Biochemist: The target is a bacterial DUF1653 domain-containing protein: MSDLITPGKYMHYKGNVYEVLGTAKHSETEEDLVLYFPAKTPGQLWVRPLAMFLEYIELNGEKTQRFKKIQ

The starting nanobody, numbered sequentially along its chain, is: QVQLQESGGGLVQAGGSLRLSCAVSGSISRIDVGGWYRQAPGKQREFVASIWSSGKIYYRDSVKGRFTISRDNAKNTVYLQMNSLKPEDTAVYYCNAVEIPFSGGVRADMYWGQGTQVTVSS

Backbone model:
Amino acid sequence: MSDLITPGKYMHYKGNVYEVLGTAKHSETEEDLVLYFPAKTPGQLWVRPLAMFLEYIELNGEKTQRFKKIQ
Amino acid sequence: QVQLQESGGGLVQAGGSLRLSCAVSGSISRIDVGGWYRQAPGKQREFVASIWSSGKIYYRDSVKGRFTISRDNAKNTVYLQMNSLKPEDTAVYYCNAVEIPFSGGVRADMYWGQGTQVTVSS
Repeated sequence: MSDLITPGKYMHYKGNVYEVLGTAKHSETEEDLVLYFPAKTPGQLWVRPLAMFLEYIELNGEKTQRFKKIQ
Repeated sequence: QVQLQESGGGLVQAGGSLRLSCAVSGSISRIDVGGWYRQAPGKQREFVASIWSSGKIYYRDSVKGRFTISRDNAKNTVYLQMNSLKPEDTAVYYCNAVEIPFSGGVRADMYWGQGTQVTVSS
């Protein structure tokens, strides 16, 4: 599988910036998960399914990436 | 209780080298992700390098080829070898460690060191 998520800064469509560590596999469900944290508050680790991280949302009639890599 | 202790920072001339160490101790059974981030004055903390227990290694593009991340599992220590240092590498470098429990229903834990200053003079 190609690496769809690489470490760096990603912007949520609402404007918040997150640092992404990469992906890990859930040991029981085998679901791929994205590990990330808010750039403003580096102390908390957040986890989200890869599919939800990569999904497009509709904003003002236009498909927009939920998270877009910016650095 | 988990503690990360960085060492190896300092002042170095451009083109020089430094080796950072991050010793991880306390109530942590393993380091699933070890990493280095840096923060220059007035900037947000930025990713530098990470090494995963799976063997995956990542670098920020601007350091690729100059920096090497490694780990010693027996010592619970993560290293960053920094070669060909440039003034733009000047920052406080923070060690990061993540433990991802394999049991269901358990959250991942993330820990930070206090940082070590790296200053590269032109």

Structural biologist: All the structures and binding effects here come from computation, not measurement.

Biochemist: With the starting nanobody as the template, what do Ser50→Asp in CDR2 and Ile100→Arg in CDR3 do?

Structural biologist: Ser50 grazes target Pro7, and Ile100 packs against target Leu35. The variant is predicted to impair binding and has no reliable pose. Both replacements put charge beside nonpolar groups, which may be costly.

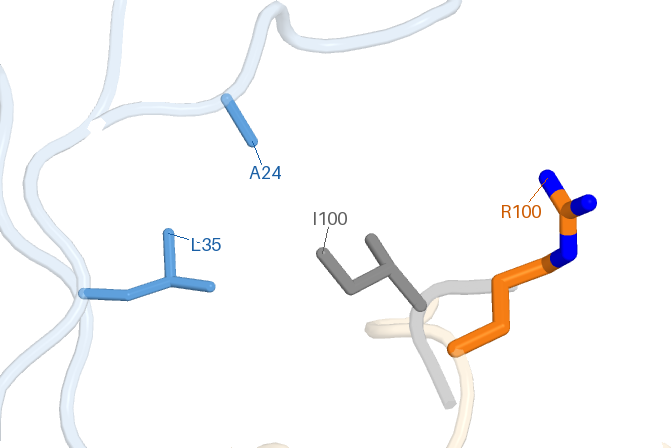
Ile100→Arg is shown near target Ala24 and Leu35, with the old side chain gray, the new one orange and target residues blue. The close-ups each come from a single predicted structure, whose polar contacts are dashed; the text counts only contacts that most of the models share.

Biochemist: What about Ile100→Trp with Phe102→Glu?

Structural biologist: Ile100 rests on target Leu35, while Phe102, also in CDR3, makes a backbone hydrogen bond to target Ser27. By the model, this variant is less likely to bind. Its placement is uncertain, but tryptophan may be too bulky, or glutamate may repel target Glu28.

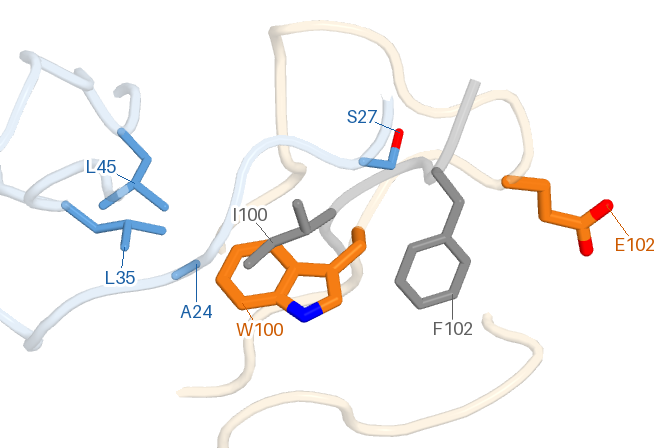
Ile100→Trp and Phe102→Glu appear with target Ala24, Ser27, Leu35 and Leu45.

Biochemist: And Trp52→Phe with Phe102→Gly?

Structural biologist: Trp52, in CDR2, covers target Leu21, Gly22, Thr23 and Leu35; Phe102 bonds to target Ser27. The pair is predicted to impair binding, and no dependable pose emerges. A smaller ring could cover less of that strand surface, and glycine could loosen CDR3.

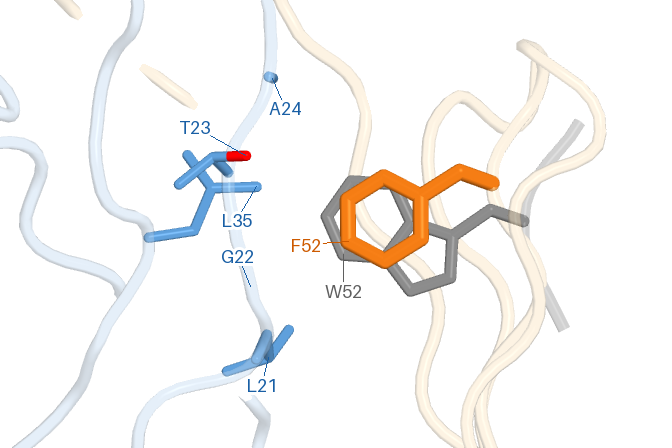
Trp52→Phe is drawn beside target Leu21, Gly22, Thr23, Ala24 and Leu35.

Biochemist: Suppose Trp52→Phe comes with Lys56→Arg and Met110→Gln.

Structural biologist: Besides Trp52's packing, this involves CDR2 Lys56's salt bridge to target Asp3, and CDR3 Met110's contact with target Phe37, Gly43 and Leu45. Predicted binding is impaired, with no settled pose. Arginine keeps the charge, so I suspect the smaller ring or the polar glutamine on a greasy patch.

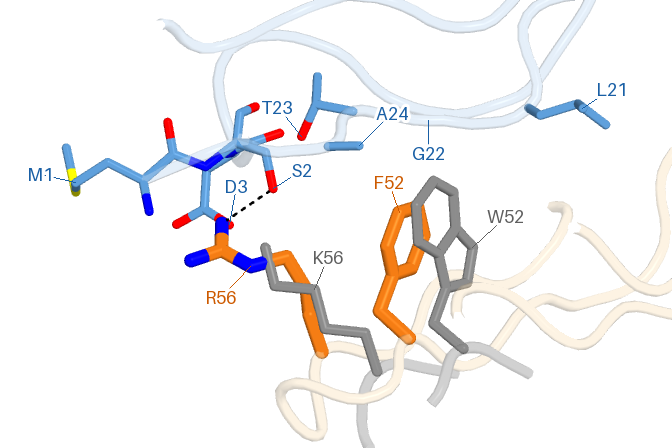
Trp52→Phe and Lys56→Arg are shown with target residues including Asp3, Leu21 and Thr23.

Biochemist: How do Tyr58→Met and Gly104→Arg fare?

Structural biologist: Tyr58, in CDR2, hydrogen-bonds to target Asp3 and lies against Pro7. Gly104, in CDR3, bonds through its backbone to target Glu28. The model makes this variant less likely to bind and cannot place it confidently. Methionine lacks both tyrosine's ring and its hydroxyl, which may matter.

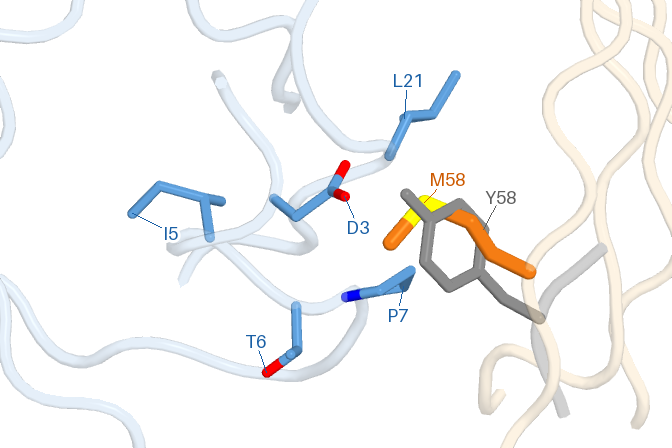
Tyr58→Met appears near target Asp3, Pro7 and Leu21.

Biochemist: What of Tyr58→Thr, Ser103→Tyr and Gly104→Ala?

Structural biologist: Tyr58 and Gly104 hold those same contacts, and Ser103 brushes target Ser27 and Glu28. Together the replacements are predicted to impair binding. No trustworthy pose results; threonine may be too short to stand in for tyrosine, though the CDR3 changes could contribute.

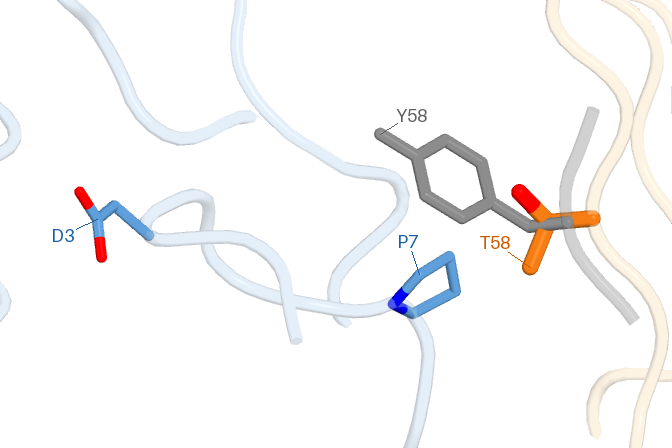
Tyr58→Thr is drawn with target Asp3 and Pro7.

Biochemist: And Gly104→Arg with Met110→Ile?

Structural biologist: Gly104 has its bond to target Glu28, and Met110 lies on target Phe37, Gly43 and Leu45. This variant is predicted to improve binding and becomes the template. Ile110 keeps those contacts, adds target Gln44, and pairs backbone to backbone with Gly43. Arg104 only skims target Glu28.

Elsewhere, binder Lys56 and Ala108 gain hydrogen bonds to the backbones of target Thr23 and Leu45, respectively, while Phe102 loses its bond to target Ser27. Branched isoleucine may steady an extended backbone, but neither replacement is isolated.

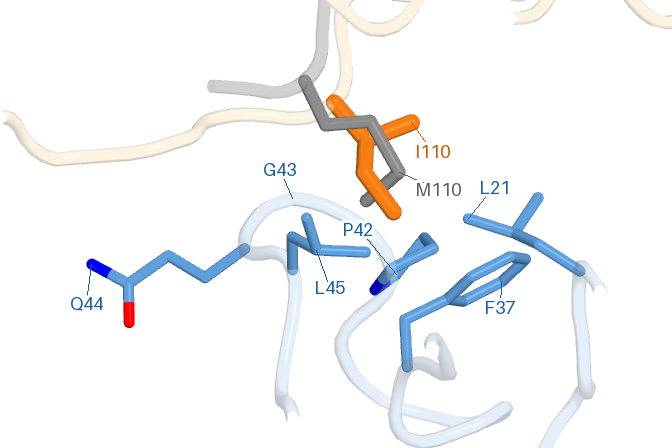
Met110→Ile is shown among target Phe37, Gly43, Gln44 and Leu45.

Biochemist: On that template, what do Phe102→Ser, Asp109→Gln and Ile110→Tyr do?

Structural biologist: Phe102 now has no stable contact, Asp109 grazes target Gly43 and Gln44, and Ile110 sits on the target's Phe37 patch. The variant is less likely to bind, by the model, and its pose is unresolved. Tyrosine might crowd a site that accommodates isoleucine.

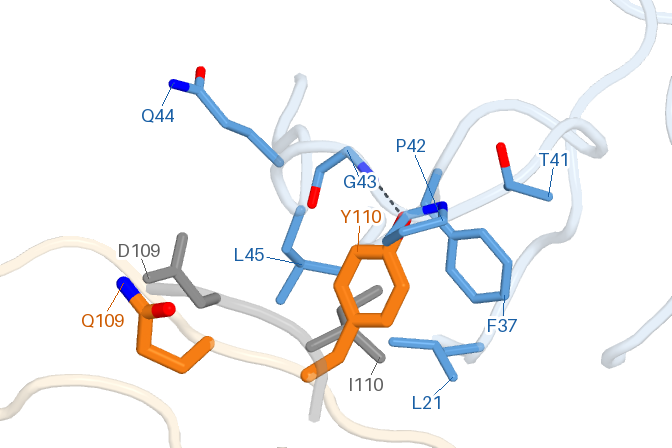
Ile110→Tyr and Asp109→Gln appear beside target Phe37, Gly43, Gln44 and Leu45.

Biochemist: What about Ser50→Met with Trp52→Asn?

Structural biologist: Ser50 lightly touches target Pro7, and Trp52 spans target Leu21, Gly22, Thr23 and Leu35. These replacements are predicted to impair binding greatly, leaving no credible pose. Small, polar asparagine probably cannot replace the indole's broad surface, and methionine may add crowding.

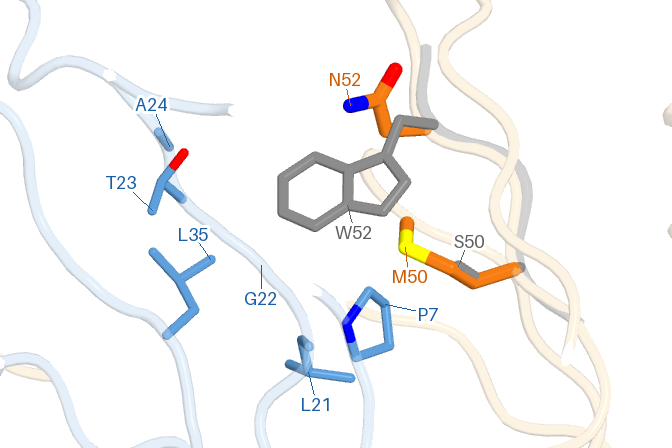
Trp52→Asn and Ser50→Met are shown near target Pro7, Leu21, Thr23 and Leu35, with the variant laid onto the earlier design's pose.

Biochemist: And Tyr58→Lys with Asp109→Ala?

Structural biologist: In this template Tyr58 packs against target Pro7, while Asp109 just reaches target Gly43 and Gln44. The model rates the variant much less likely to bind and gives no firm pose. Aromatic rings stack well on proline, and flexible lysine may be a poor substitute.

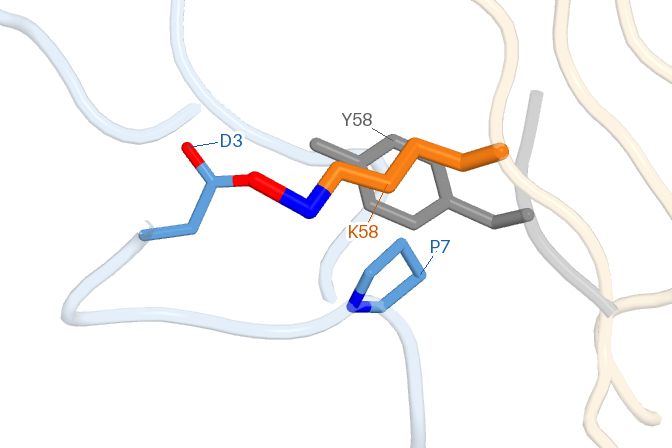
Tyr58→Lys is drawn near target Asp3 and Pro7.

Biochemist: What happens with Trp52→Phe and Ile110→Gln?

Structural biologist: Trp52 covers the target strand around Gly22, and Ile110 lies against target Phe37, Gly43, Gln44 and Leu45. Predicted binding is severely impaired. There is no reliable pose to inspect, but shrinking one hydrophobic anchor while making another polar plausibly undermines both patches.

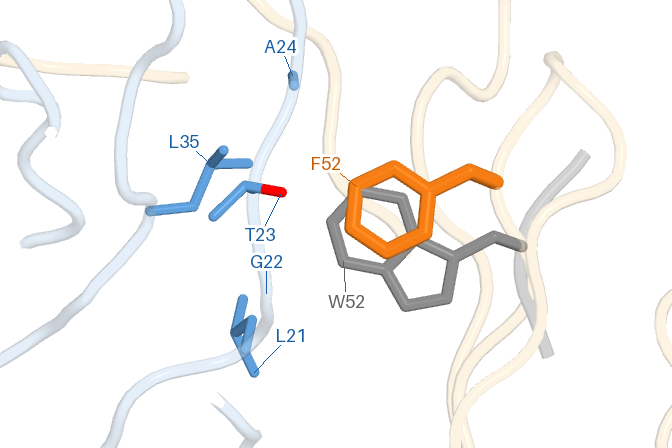
Trp52→Phe appears with target Leu21, Gly22, Thr23, Ala24 and Leu35.

Biochemist: How about Phe102→Leu and Asp109→Trp?

Structural biologist: Phe102 lacks a steady partner, and Asp109 is at the fringe of target Gly43 and Gln44. This pair is predicted to impair binding. Leu102 grazes target Ser27, and Trp109 grazes target Leu45. Such faint contacts do not explain the decline.

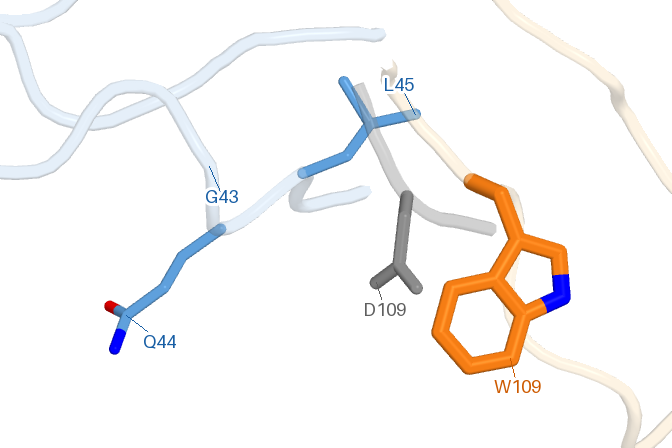
Asp109→Trp is shown beside target Gly43, Gln44 and Leu45.

Biochemist: And Pro101→Thr with Val106→Ile?

Structural biologist: Neither CDR3 residue touches the target consistently. The variant is far more likely to bind, by the model, and becomes the template. Thr101 still has no steady contact, but Ile106 packs against target His26, Leu33 and Val47. Binder Phe102 now meets target His26 and Ser27, and Trp52 trades target Leu35 for Ala24. The backbone bonds from binder Ala108 and Ile110 disappear.

Isoleucine's extra carbon may help it reach this largely nonpolar patch, while removing proline may let the loop rearrange. Their contributions cannot be separated.

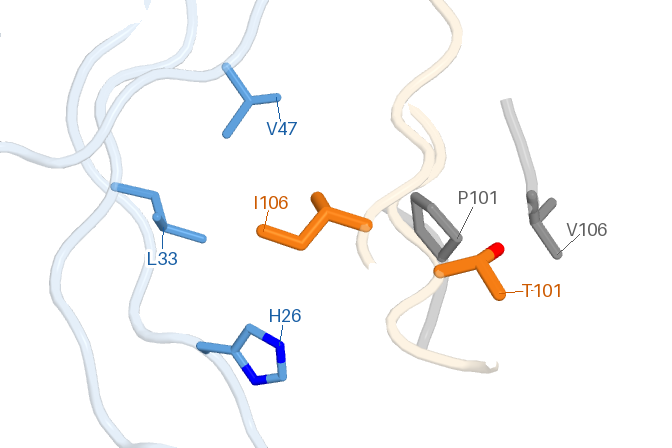
Val106→Ile and Pro101→Thr appear with target His26, Leu33 and Val47, with the old binder laid onto the new pose.

Biochemist: From there, what do Tyr58→Leu and Phe102→His do?

Structural biologist: Tyr58 here bonds to target Asp3 and rests on Pro7; Phe102 packs against target His26 and Ser27. The model predicts greatly impaired binding. Leu58 keeps target Pro7 but loses the hydrogen bond. His102 packs against and hydrogen-bonds to target Ser27 but gives up His26, while Trp52 regains target Leu35. The gains apparently fail to offset what the two original rings supply.

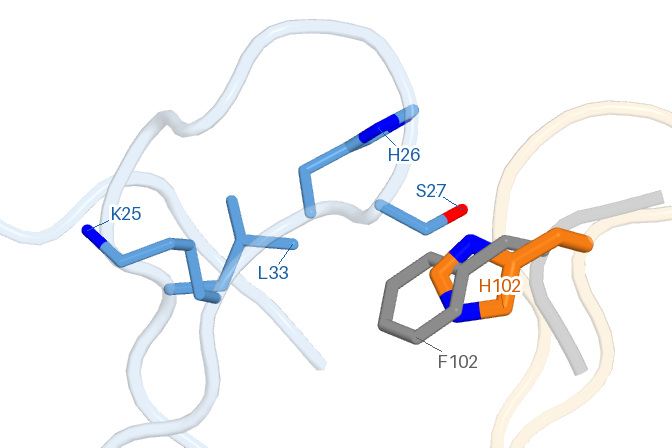
Phe102→His is drawn with target Lys25, His26, Ser27 and Leu33.

Biochemist: What about Tyr58→Val, Ile100→Val and Ile110→Thr?

Structural biologist: Tyr58 meets target Asp3 and Pro7, Ile100 meets target Leu35, and Ile110 meets target Phe37, Gly43 and Leu45. This variant is much less likely to bind, by the model, with no convincing pose. Each side chain shrinks, so packing may suffer at several sites.

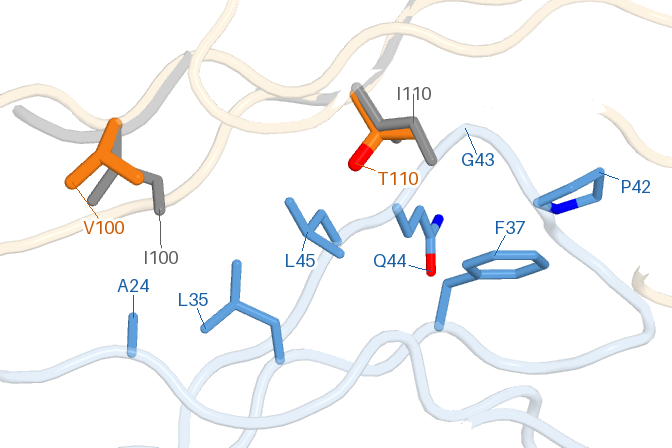
Ile110→Thr and Ile100→Val are shown near target Leu35, Phe37 and Leu45, with the variant laid onto the earlier design's pose.

Biochemist: And Ile100→Leu, Ser103→Thr and Asp109→Glu?

Structural biologist: Ile100 lies on target Leu35, Ser103 has no steady partner, and Asp109 brushes target Leu45. The combination is predicted to improve binding and is carried forward. Leu100 and Glu109 keep those contacts, and Thr103 skims target Glu28. Binder Trp52 recovers target Leu35, and Phe102 exchanges target Ser27 for Leu33. These conservative replacements may refine the hydrophobic fit, though none can be credited alone.

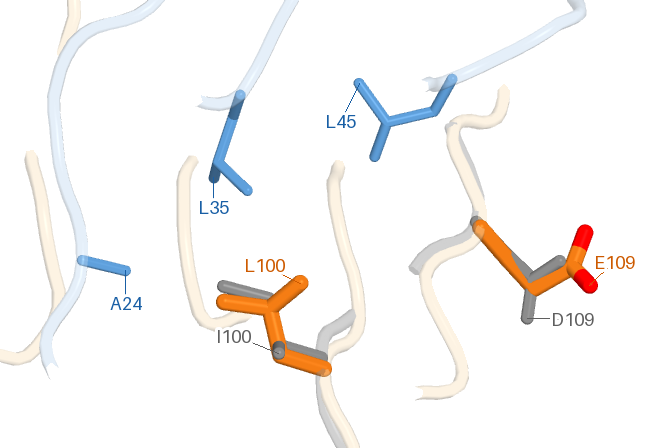
Ile100→Leu and Asp109→Glu appear with target Ala24, Leu35 and Leu45.

Biochemist: Which design comes out best overall?

Structural biologist: That last variant, which has a confidently modelled interface and is predicted to bind far better than the start. It carries Ile100→Leu, Pro101→Thr, Ser103→Thr, Gly104→Arg, Val106→Ile, Asp109→Glu and Met110→Ile, all in CDR3.

Its sequence is: QVQLQESGGGLVQAGGSLRLSCAVSGSISRIDVGGWYRQAPGKQREFVASIWSSGKIYYRDSVKGRFTISRDNAKNTVYLQMNSLKPEDTAVYYCNAVELTFTRGIRAEIYWGQGTQVTVSS

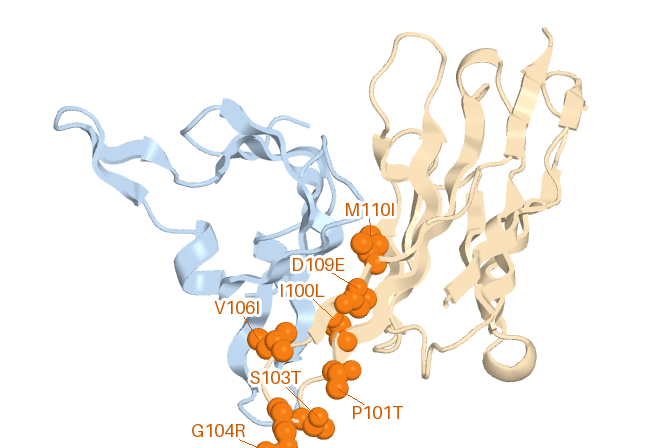
The final complex shows the target in pale blue, the binder in pale orange and side chains that differ from the start as orange spheres.

Biochemist: So what does this target want from a binder?

Structural biologist: The predictions favor broad hydrophobic coverage of its strands and neighboring loops. In CDR2, that means Trp52 over target Leu21 through Ala24 and Leu35, Tyr58 on target Pro7, and Lys56 bonding to the backbone of target Thr23.

In CDR3, they favor medium aliphatic side chains: Leu100 on target Leu35, Ile106 on target His26, Leu33 and Val47, and Ile110 on target Phe37, Gly43 and Leu45. Phe102 adds a ring against target His26 and Leu33, while Val98 and Ala108 pack on target Leu45.

The framework contacts, never varied here, complete the interface: Tyr37 and Trp112 on target Phe37, Trp112 also on target Pro42, Phe47 on target Pro7, and Gln44 and Arg45 at target Lys9.

The predictions discourage replacing the binder's rings at 52, 58 and 102, enlarging Ser50, or putting polar, smaller or bulky aromatic side chains at 100 and 110. Because replacements always come in combination, those position-by-position preferences remain inferences.